Redesigning a minibinder for a DjlA domain protein

The target is the co-chaperone DjlA N-terminal domain-containing protein from Psychroflexus gondwanensis.

Target sequence: MEKIHKTELYFYQKLGELFYAISASDQLVKEEEYKALVQIVEKEWKSESDYDNEFNTNAANQISIVFNWFDYERMDSEECYKNFVNFYLEHKTLFTEKKKSLILKTAQTITDALGGTNKSELIMITKLRLLFEKE

Starting binder sequence: MKTLDEIIKEIKEYREKHRGKKDTKELRKKRKEFLEKIAEEIEEIMKENGIDLKLFKDFKDLLKQIPNPGLLFFAYIDFVERLKKKIEELKQ

The predicted pose of the binder on its target:
């Protein structure tokens, strides 16, 4: 339960940081973006994780928890994205093609909440797609 | 007895009151005492609504692996929000 859960928790925490960075790219996070994140975590990220415990023993819940925490702290979007890129480059083996695809789907879903993706969010999603396409 | 919304508010107020302060031994002790109080309030509400306390025990065991104290507060908020949803579903 120790190191394996710790690595899995850290991976999902970095995803929360990434999605916050995208959602907060040029303005404060909208409630609809947070709600969309919670929904896609419940529907898609928990099914990719280990045993699901409704009340928060599923490591995928760390995605929305960190997102909410960083939104509360008003963390800097650009620094959060840079932290994700560094984590990705150091831990590429954690990012299977299926996970990369789901990450991009999640980013698009949360930014499409309430009237569609703005220019700053689109730029960040494009940066992310290019990052994943590089070797 | 406090409501779940009041518990969430207390957690957020505690976090805001201590934002930016140096994490001294005294502050760590106060945070532990605060979270223990919150845990007792959560357990009482779970018992009152017939919800299995094992779910909360599993959550607390997971928290022992989280070294970041700021994240602990938001993990508790997330748990309380899920508990609130579960109780609302039981009443419908």
């Amino acid at each position: 339960m120790e190191k394996i859960h710790k690595t899995e928790l850290y991976f999902y925490q970095k995803l929360g940081e990434l999605f916050y960075a995208i959602s907060a790219s040029d303005q404060l996070v909208k409630e609809e973006e947070y709600k969309a994140l919670v929904q896609i975590v419940e529907k898609e990220w928990k099914s990719e994780s280990d045993y699901d415990n409704e009340f928060n023993t599923n490591a995928a819940n760390q995605i929305s928890i960190v997102f909410n925490w960083f939104d509360y702290e008003r963390m800097d979007s650009e620094e959060c994205y840079k932290n994700f890129v560094n984590f990705y480059l150091e831990h590429k083996t954690l990012f299977t093609e299926k996970k990369k695809s789901l990450i991009l789907k999640t980013a698009q879903t949360i930014t499409d909440a309430l009237g569609g993706t703005n220019k700053s969010e689109l730029i960040m999603i494009t940066k992310l797609r290019l990052l994943f396409e590089k070797e | 007895m406090k409501t779940l919304d009041e518990i969430i508010k207390e957690i957020k107020e505690y976090r805001e009151k201590h934002r930016g302060k140096k994490d001294t031994k005294e502050l760590r002790k106060k945070r532990k005492e605060f979270l223990e109080k919150i845990a007792e309030e959560i357990e009482e509400i779970m018992k009152e609504n017939g919800i299995d306390l094992k779910l909360f025990k599993d959550f607390k065991d997971l928290l022992k692996q989280i070294p970041n104290p700021g994240l602990l507060f938001f993990a508790y908020i997330d748990f309380v929000e899920r508990l609130k949803k579960k109780i609302e579903e039981l009443k419908q």

All structures and effects on binding described here are computer predictions, not measurements.

1. Does a variant with p.Ala75Asn, p.Phe79Tyr and p.Lys86Tyr outperform the starting design, our first incumbent? In the binder's fourth helix, Ala75 grazes target Ile65, while Phe79 and Lys86 rest against target Phe55. No, it is predicted to underperform by a wide margin. The variant cannot be placed reliably on the target, so there are no new contacts to show which change is responsible.

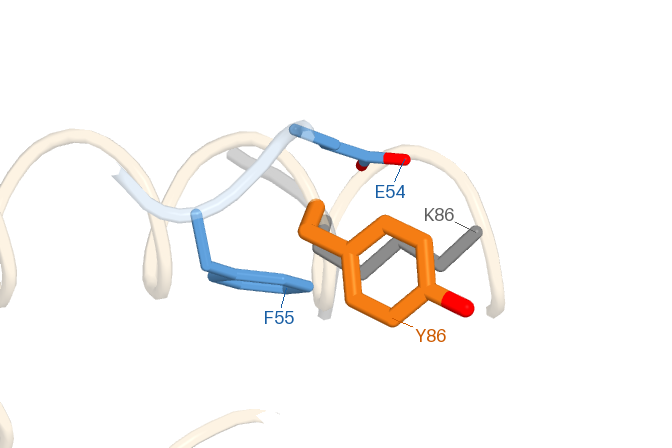
The p.Lys86Tyr change near target Glu54 and Phe55, with the variant overlaid on the earlier pose, the old side chain in gray, the new one in orange and target residues in blue. Here and below, any dashes link polar atoms that lie close in one sampled model; the text counts only contacts that most of the models share.

2. With p.Asn68Phe, p.Phe74Asn and p.Leu83Tyr, does the binder become less sticky toward the target? Binder loop residue Asn68 touches target Trp69, binder Phe74 lies against target Asn68, Trp69 and Tyr72, and binder Leu83 meets target Phe55. Yes, it is predicted to be less sticky. No dependable bound arrangement emerges. Swapping the Phe74 ring for a small amide may cost packing against the target's aromatic residues, though the other changes could also matter.

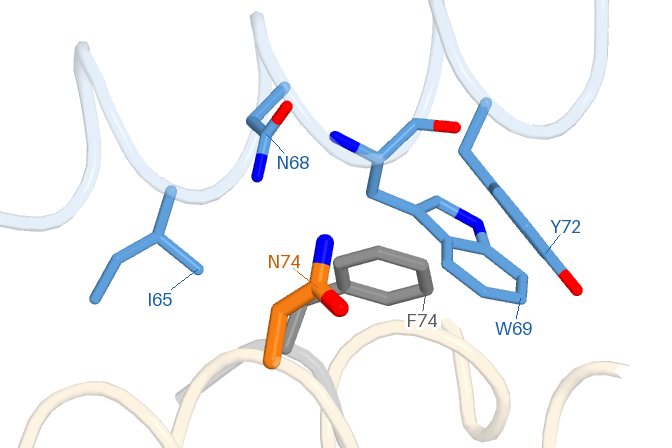
The p.Phe74Asn change beside target Ile65, Asn68, Trp69 and Tyr72.

3. Assume p.Leu55Ile, p.Gln65Ile and p.Lys86Ser are introduced. Binder Leu55 and Lys86 both contact target Phe55, and binder Gln65, in the third helix, skims the target's N-terminal stretch, including Leu9. Is binding predicted to drop? No, it is predicted to stay about level, and the incumbent remains. Binder Ile55 and Ser86 still reach target Phe55, binder Ile65 settles against target Leu9, and binder Arg82 picks up target Asn56. These positions appear to allow some variety.

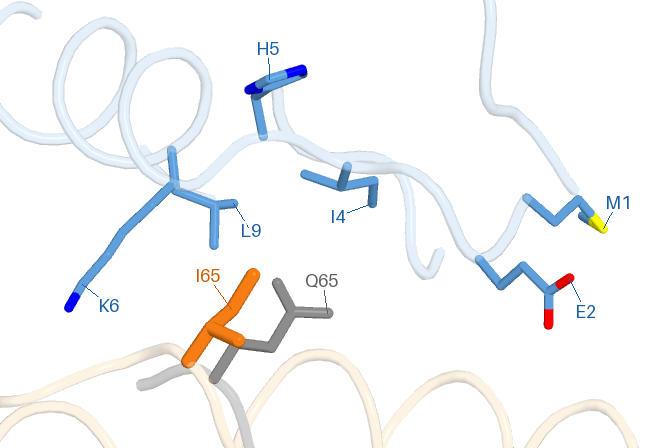
The p.Gln65Ile change with target Glu2, His5, Lys6 and Leu9.

4. Do p.Leu55Ile, p.Leu62Gln and p.Arg82Trp strengthen binding? Binder Leu55 touches target Phe55, and binder Leu62 touches target Leu9 and Thr57. Binder Arg82 forms a salt bridge to target Glu42 and a hydrogen bond to target Asn61, while lying against target Phe55 and near the like charge of target Lys46. No, predicted binding gets weaker. The variant's placement is uncertain. Tryptophan cannot replace arginine's charge pairing, and glutamine is more polar than leucine, so either could contribute.

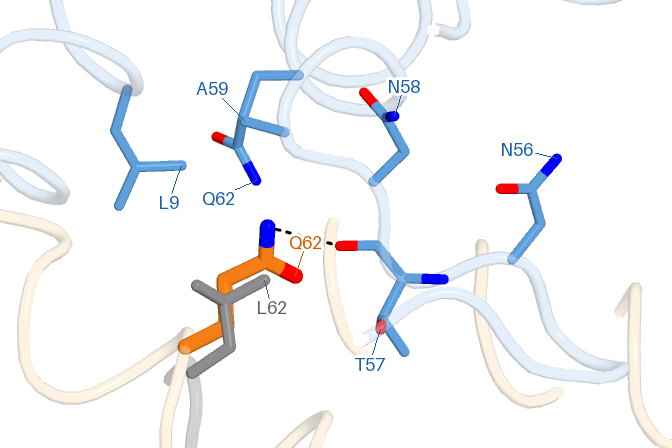
The p.Leu62Gln change among target Leu9, Asn56, Thr57 and Gln62.

5. A quick check on p.Gln65Arg, p.Asp78Tyr and p.Phe79Tyr: gain, loss or wash? Binder Gln65 brushes the target's N-terminal residues, binder Asp78 sits against target Ile65, and binder Phe79 meets target Phe55. The prediction is a loss. With no trustworthy complex to inspect, one can only suggest that two enlarged side chains crowd the contact face of the binder's fourth helix.

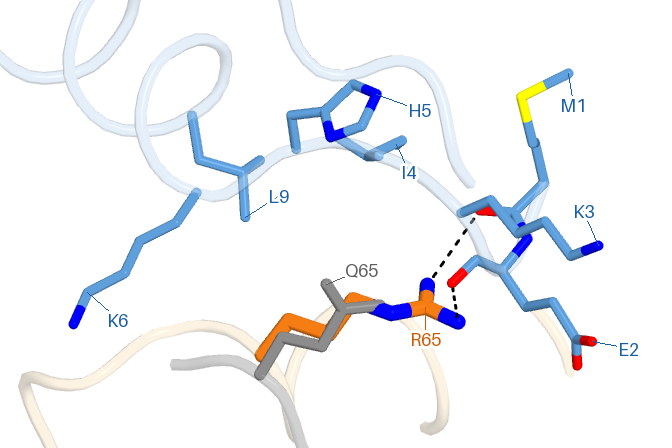
The p.Gln65Arg change facing target Met1 through Lys6, and Leu9.

6. Good or bad for binding: p.Arg19Ala, p.Asp58Glu and p.Asp78Asn? Binder loop residue Arg19 lies along target Tyr72, hydrogen-bonds to its backbone and forms a salt bridge with target Glu73. Binder Asp58 just reaches target Thr57, and binder Asp78 contacts target Ile65. Bad, according to the prediction. The binder finds no well-defined position. Alanine cannot make arginine's side-chain bonds, a plausible cost that this round does not isolate.

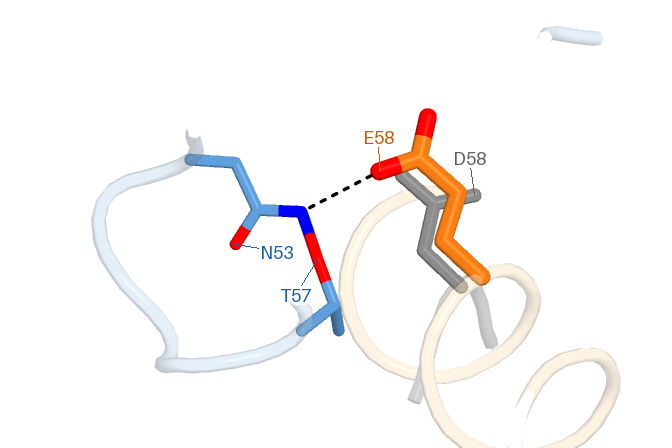
The p.Asp58Glu change near target Asn53 and Thr57.

7. Does a variant with p.Leu71Gln, p.Phe79Ile and p.Lys86Asp outperform the incumbent? Binder Leu71, early in the fourth helix, nestles among target Gln13, Ile65, Val66 and Trp69, while binder Phe79 and Lys86 touch target Phe55. No, it is predicted to underperform badly. Its contacts cannot be assigned with confidence. A polar glutamine probably suits the largely hydrophobic surroundings of Leu71 poorly, and losing the Phe79 ring may add to the damage.

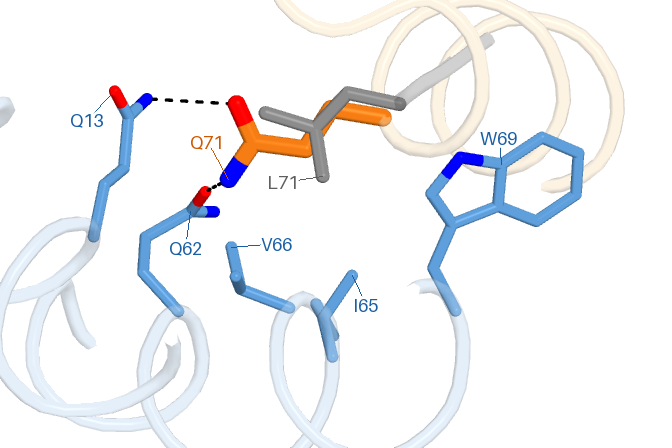
The p.Leu71Gln change amid target Gln13, Ile65, Val66 and Trp69.

8. With p.Asn68Ser, at the binder loop position that leans on target Trp69, does the binder become less sticky? No, it is predicted to be about equally sticky, and the change is not kept. Serine maintains the contact with target Trp69, and binder Arg82 adds one with target Asn56. One small polar residue seems to serve about as well as another here.

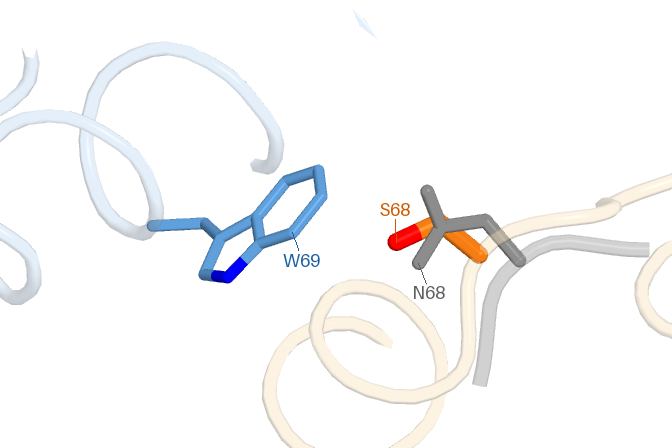
The p.Asn68Ser change next to target Trp69.

9. Suppose p.Gln65Glu, p.Phe74Met and p.Asp78Asn are introduced. Binder Gln65 lightly touches the target's N-terminal stretch, binder Phe74 fits against target Asn68, Trp69 and Tyr72, and binder Asp78 meets target Ile65. Is binding predicted to drop? Yes, it is predicted to drop steeply. The bound geometry is left unresolved. Methionine is hydrophobic but flexible, and may be a poor stand-in for a flat ring; the two altered charges are also suspects.

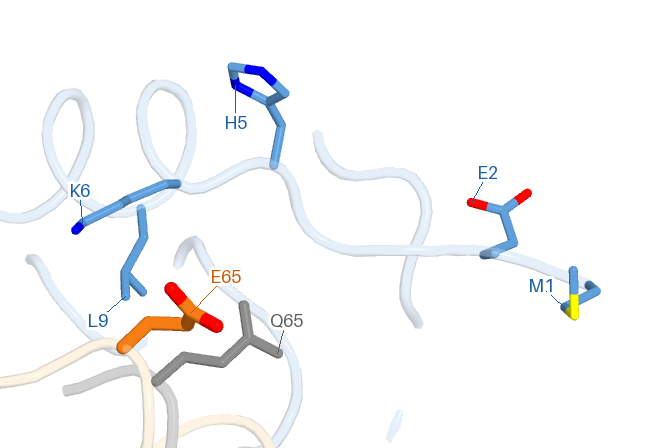
The p.Gln65Glu change with target Met1, Glu2, His5, Lys6 and Leu9.

10. Do p.Leu55Met, p.Leu62Ile and p.Asp78Asn strengthen binding? Binder Leu55 contacts target Phe55, binder Leu62 contacts target Leu9 and Thr57, and binder Asp78 contacts target Ile65. No, computed binding gets weaker, conservative as the changes look. No reliable structure explains why. Every variant so far that replaces Asp78 loses ground, which suggests that the aspartate matters, although it is never changed alone.

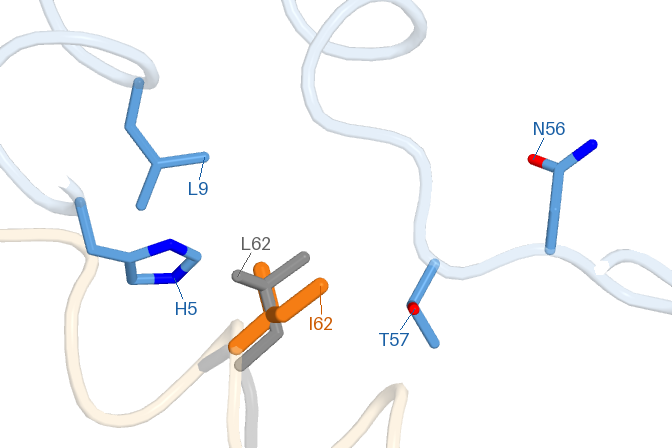
The p.Leu62Ile change near target His5, Leu9, Asn56 and Thr57.

11. Gain, loss or wash for p.Asp58Asn, p.Leu62Met and p.Ile66Glu? In the binder's third helix, Asp58 grazes target Thr57 and Leu62 rests on target Leu9 and Thr57; in the following loop, Ile66 just reaches target Gln62. A gain is predicted, and this variant becomes the incumbent. Binder Asn58 makes no lasting contact, binder Met62 brushes target Leu9 and Gln62, and binder Glu66 brushes target Gln13. Elsewhere, binder Lys12 and Ala75 settle against target Tyr72 and Ile65 respectively, while binder Arg19 loses its backbone hydrogen bond and binder Leu71 parts from target Val66. A small shift in seating may help, but these contacts do not clearly explain the gain.

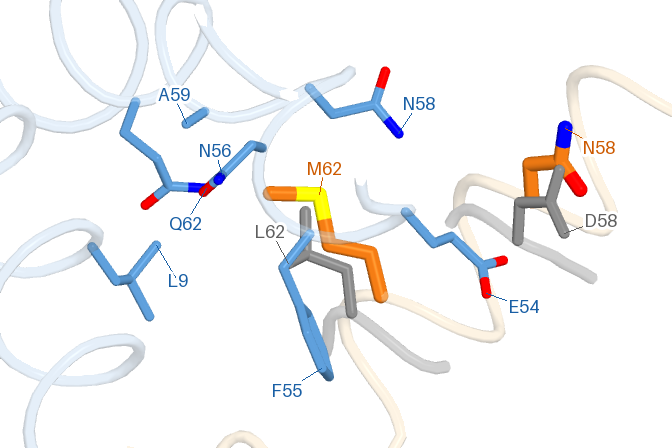
The p.Leu62Met and p.Asp58Asn changes with target Leu9, Phe55, Asn56 and Gln62.

12. Is p.Lys86Tyr alone good or bad for binding, given that binder Lys86 has no consistent target contact in the new incumbent? Very bad, the prediction says. The variant has no credible placement on the target. Since no steady contact is removed, the cause is unclear; the added bulk or the lost positive charge may be unfavorable in this particular sequence.

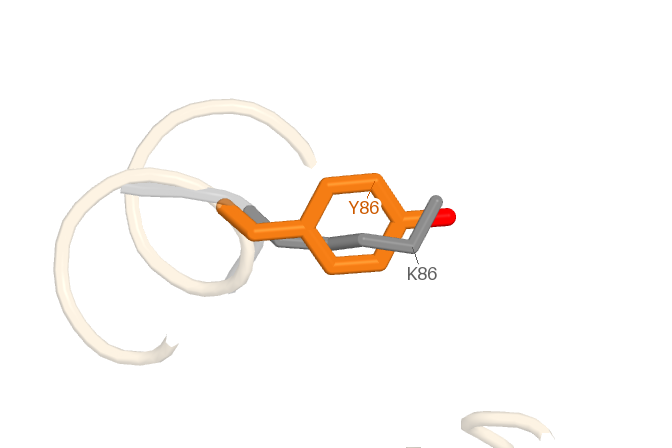
The p.Lys86Tyr change overlaid on the earlier pose, with no target residue near enough to draw.

13. Does a variant with p.Glu16Trp, p.Arg19His and p.Phe59Leu outperform the incumbent? Binder Glu16, in the first helix, hydrogen-bonds to target Tyr72, binder Arg19 pairs with target Glu73, and binder Phe59 has no regular target partner. No, its predicted binding falls far short. The new contacts are undetermined. Disrupting both polar links is a likely cost, though shrinking Phe59 could also disturb the binder's own packing.

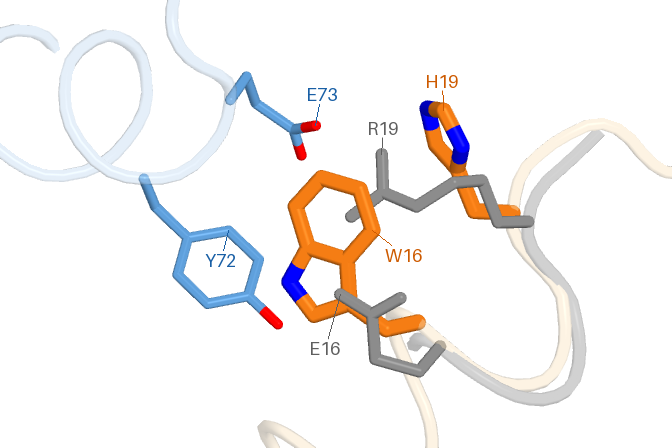
The p.Glu16Trp and p.Arg19His changes overlaid on the earlier pose, beside target Tyr72 and Glu73.

14. Does p.Ala75Asn strengthen binding, where binder Ala75 presents only a methyl group to target Ile65? Yes, it strengthens predicted binding, and the variant becomes the incumbent. Binder Asn75 stays against target Ile65 and adds a hydrogen bond to target Gln62, while binder Lys12 loses touch with target Tyr72. The amide probably helps by reaching a polar partner without giving up the packing. This change also appears in the losing trio of round 1, so a failed combination need not condemn each member.

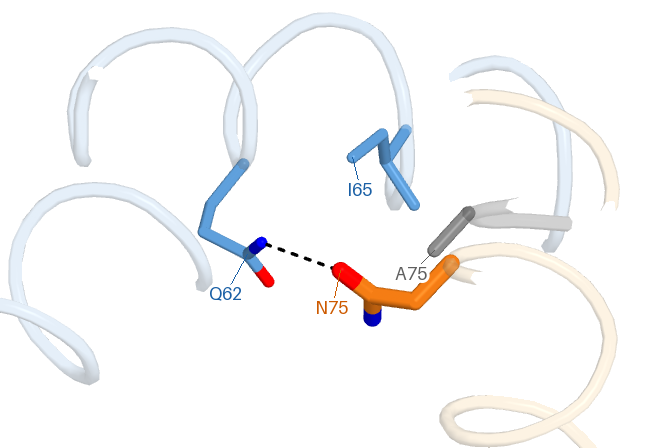
The p.Ala75Asn change with target Gln62 and Ile65.

15. With p.Lys86Tyr added now that binder Asn75 is in place, does the binder become less sticky? Binder Lys86 still has no stable contact with the target. Yes, it is predicted to be much less sticky. Again no convincing complex is obtained, and contacts offer no explanation. Asn75 is evidently not enough to make this tyrosine acceptable.

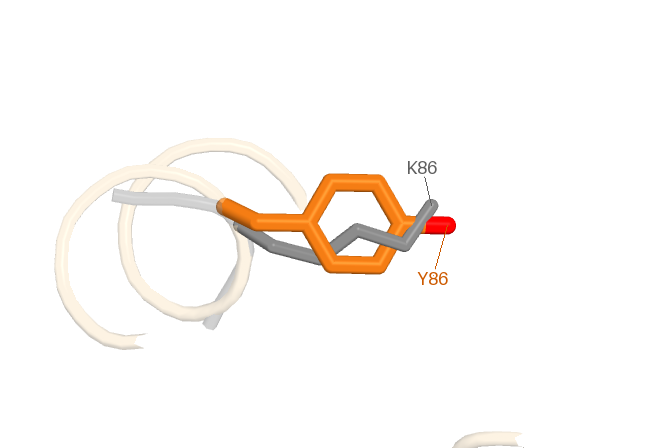
The p.Lys86Tyr change superimposed on the earlier pose, with no target residue within drawing range.

16. Assume p.Leu55Asn, p.Gly70Tyr and p.Phe74Val are introduced. Binder Leu55 now touches target Asn56, binder Gly70 skims target Trp69, and binder Phe74 lies against target Asn68, Trp69 and Tyr72. Is binding predicted to drop? Yes, and sharply. How the variant would sit is unclear. Valine lacks the reach of the Phe74 ring, and tyrosine may not fit where glycine does. Losses with asparagine, methionine and now valine at binder position 74 point to a need for the ring, without proving it.

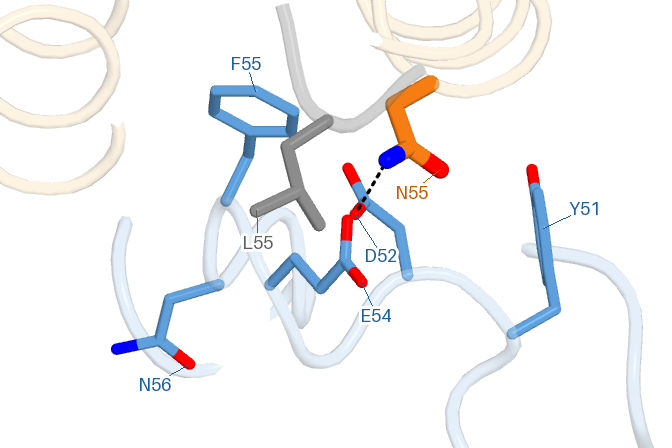
The p.Leu55Asn change near target Tyr51, Asp52, Glu54, Phe55 and Asn56.

17. Does p.Leu55Pro strengthen binding, replacing a leucine of the binder's third helix that rests on target Asn56? No, modelled binding stays about the same, and the incumbent stands. Binder Pro55 contacts target Asn53 and Phe55, and binder Lys12 regains target Tyr72. Proline often disrupts helices, but may be tolerated here because it comes early in the helix and still offers a nonpolar surface.

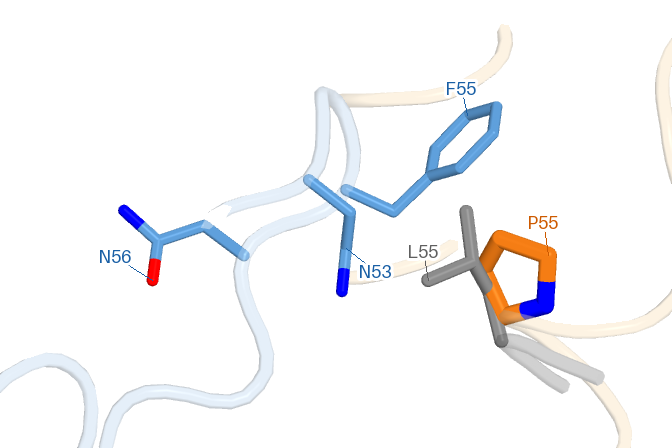
The p.Leu55Pro change beside target Asn53, Phe55 and Asn56.

18. A quick check on p.Phe56Ala, p.Asp78Gly and p.Arg82Lys: gain, loss or wash? Binder Phe56 has no persistent target contact, binder Asp78 meets target Ile65, and binder Arg82 bonds with target Glu42 and Asn61, close to target Lys46. A large loss is predicted. The binder adopts a different pose, in which its Ala56 and Gly78 make no lasting contact and its Lys82 pairs with target Glu54 and touches target Phe55. Lysine keeps the charge but may not reproduce arginine's bonding geometry, and the two smaller residues may loosen the binder's fold.

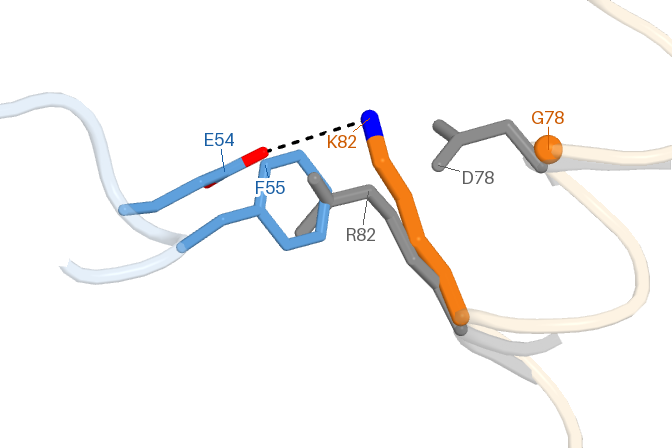
The p.Arg82Lys and p.Asp78Gly changes with target Glu54 and Phe55, the earlier binder overlaid on the variant's pose.

19. Good or bad for binding: p.Gln65Leu, p.Lys86Tyr and p.Glu89Lys? None of the three binder residues being replaced holds a steady target contact in the incumbent. Good, by the prediction, and all three changes are kept. Binder Leu65 lies against target Glu2 and Leu9, binder Tyr86 meets target Phe55, and binder Lys89 has no regular target partner. Binder Arg15 and Arg19 lose their salt bridges to target Glu73 but engage target Tyr72, through packing and a backbone hydrogen bond respectively, and binder Leu71 trades target Gln13 for Val66. Added nonpolar contact is a plausible reason for the gain. Since p.Lys86Tyr alone fares so poorly, it apparently depends on one or both companions.

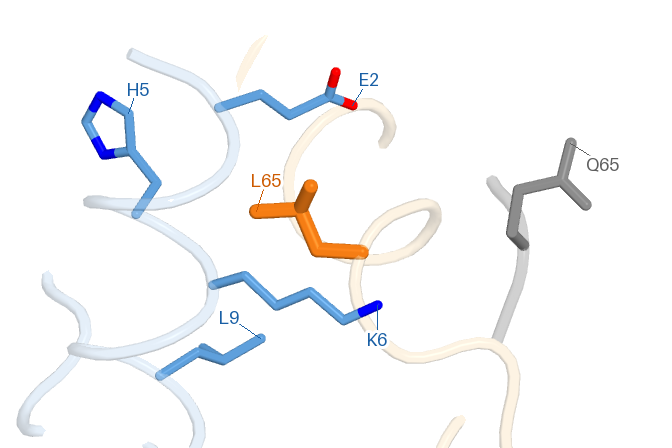
The p.Gln65Leu change with target Glu2, His5, Lys6 and Leu9, the earlier binder overlaid on the variant's pose.

The best design overall is that of round 19, carrying p.Asp58Asn, p.Leu62Met, p.Gln65Leu, p.Ile66Glu, p.Ala75Asn, p.Lys86Tyr and p.Glu89Lys. It is predicted to bind far better than the starting design, and its interface is modelled with confidence.

Final binder sequence: MKTLDEIIKEIKEYREKHRGKKDTKELRKKRKEFLEKIAEEIEEIMKENGIDLKLFKNFKDMLKLEPNPGLLFFNYIDFVERLKKYIEKLKQ

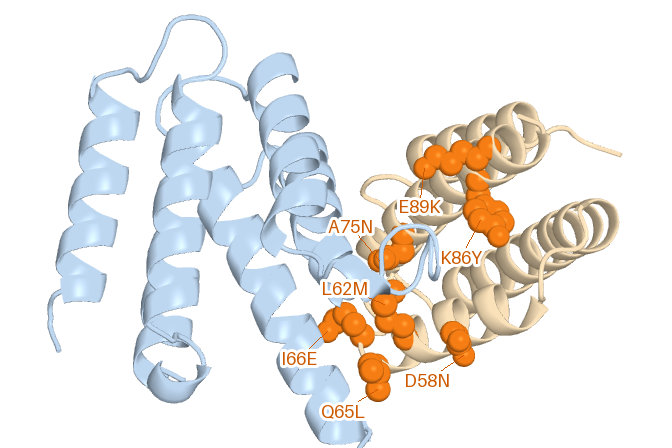
The whole final complex, with the target in pale blue, the binder in pale orange and the side chains that differ from the start as orange spheres.

The predictions favor a binder whose fourth helix carries the interface. That means hydrophobic Leu71 against target Val66 and Trp69, aromatic Phe74 against target Asn68, Trp69 and Tyr72, Asn75 hydrogen-bonding to target Gln62, Asp78 beside target Ile65, and Arg82 reaching target Glu42 and Asn61. Of these preferences, only Asn75 is established by a single change; the others are inferred from contacts and combinations.

They also favor surrounding target Phe55 with nonpolar and aromatic side chains, here binder Met46, Leu55, Phe79, Leu83 and Tyr86, and covering target Leu9 with binder Met62 and Leu65. Long polar side chains, binder Arg15, Glu16 and Arg19, hold target Tyr72. There is some freedom at binder position 55, which accepts isoleucine or proline, and at binder position 68, which accepts serine.

The predictions argue against combinations that remove the binder's Phe74 ring, make its Leu71 polar, or replace its Arg19, Asp78, Phe79 or Arg82. They also argue against introducing binder Tyr86 by itself: it is favored only in the design that also has Leu65 and Lys89.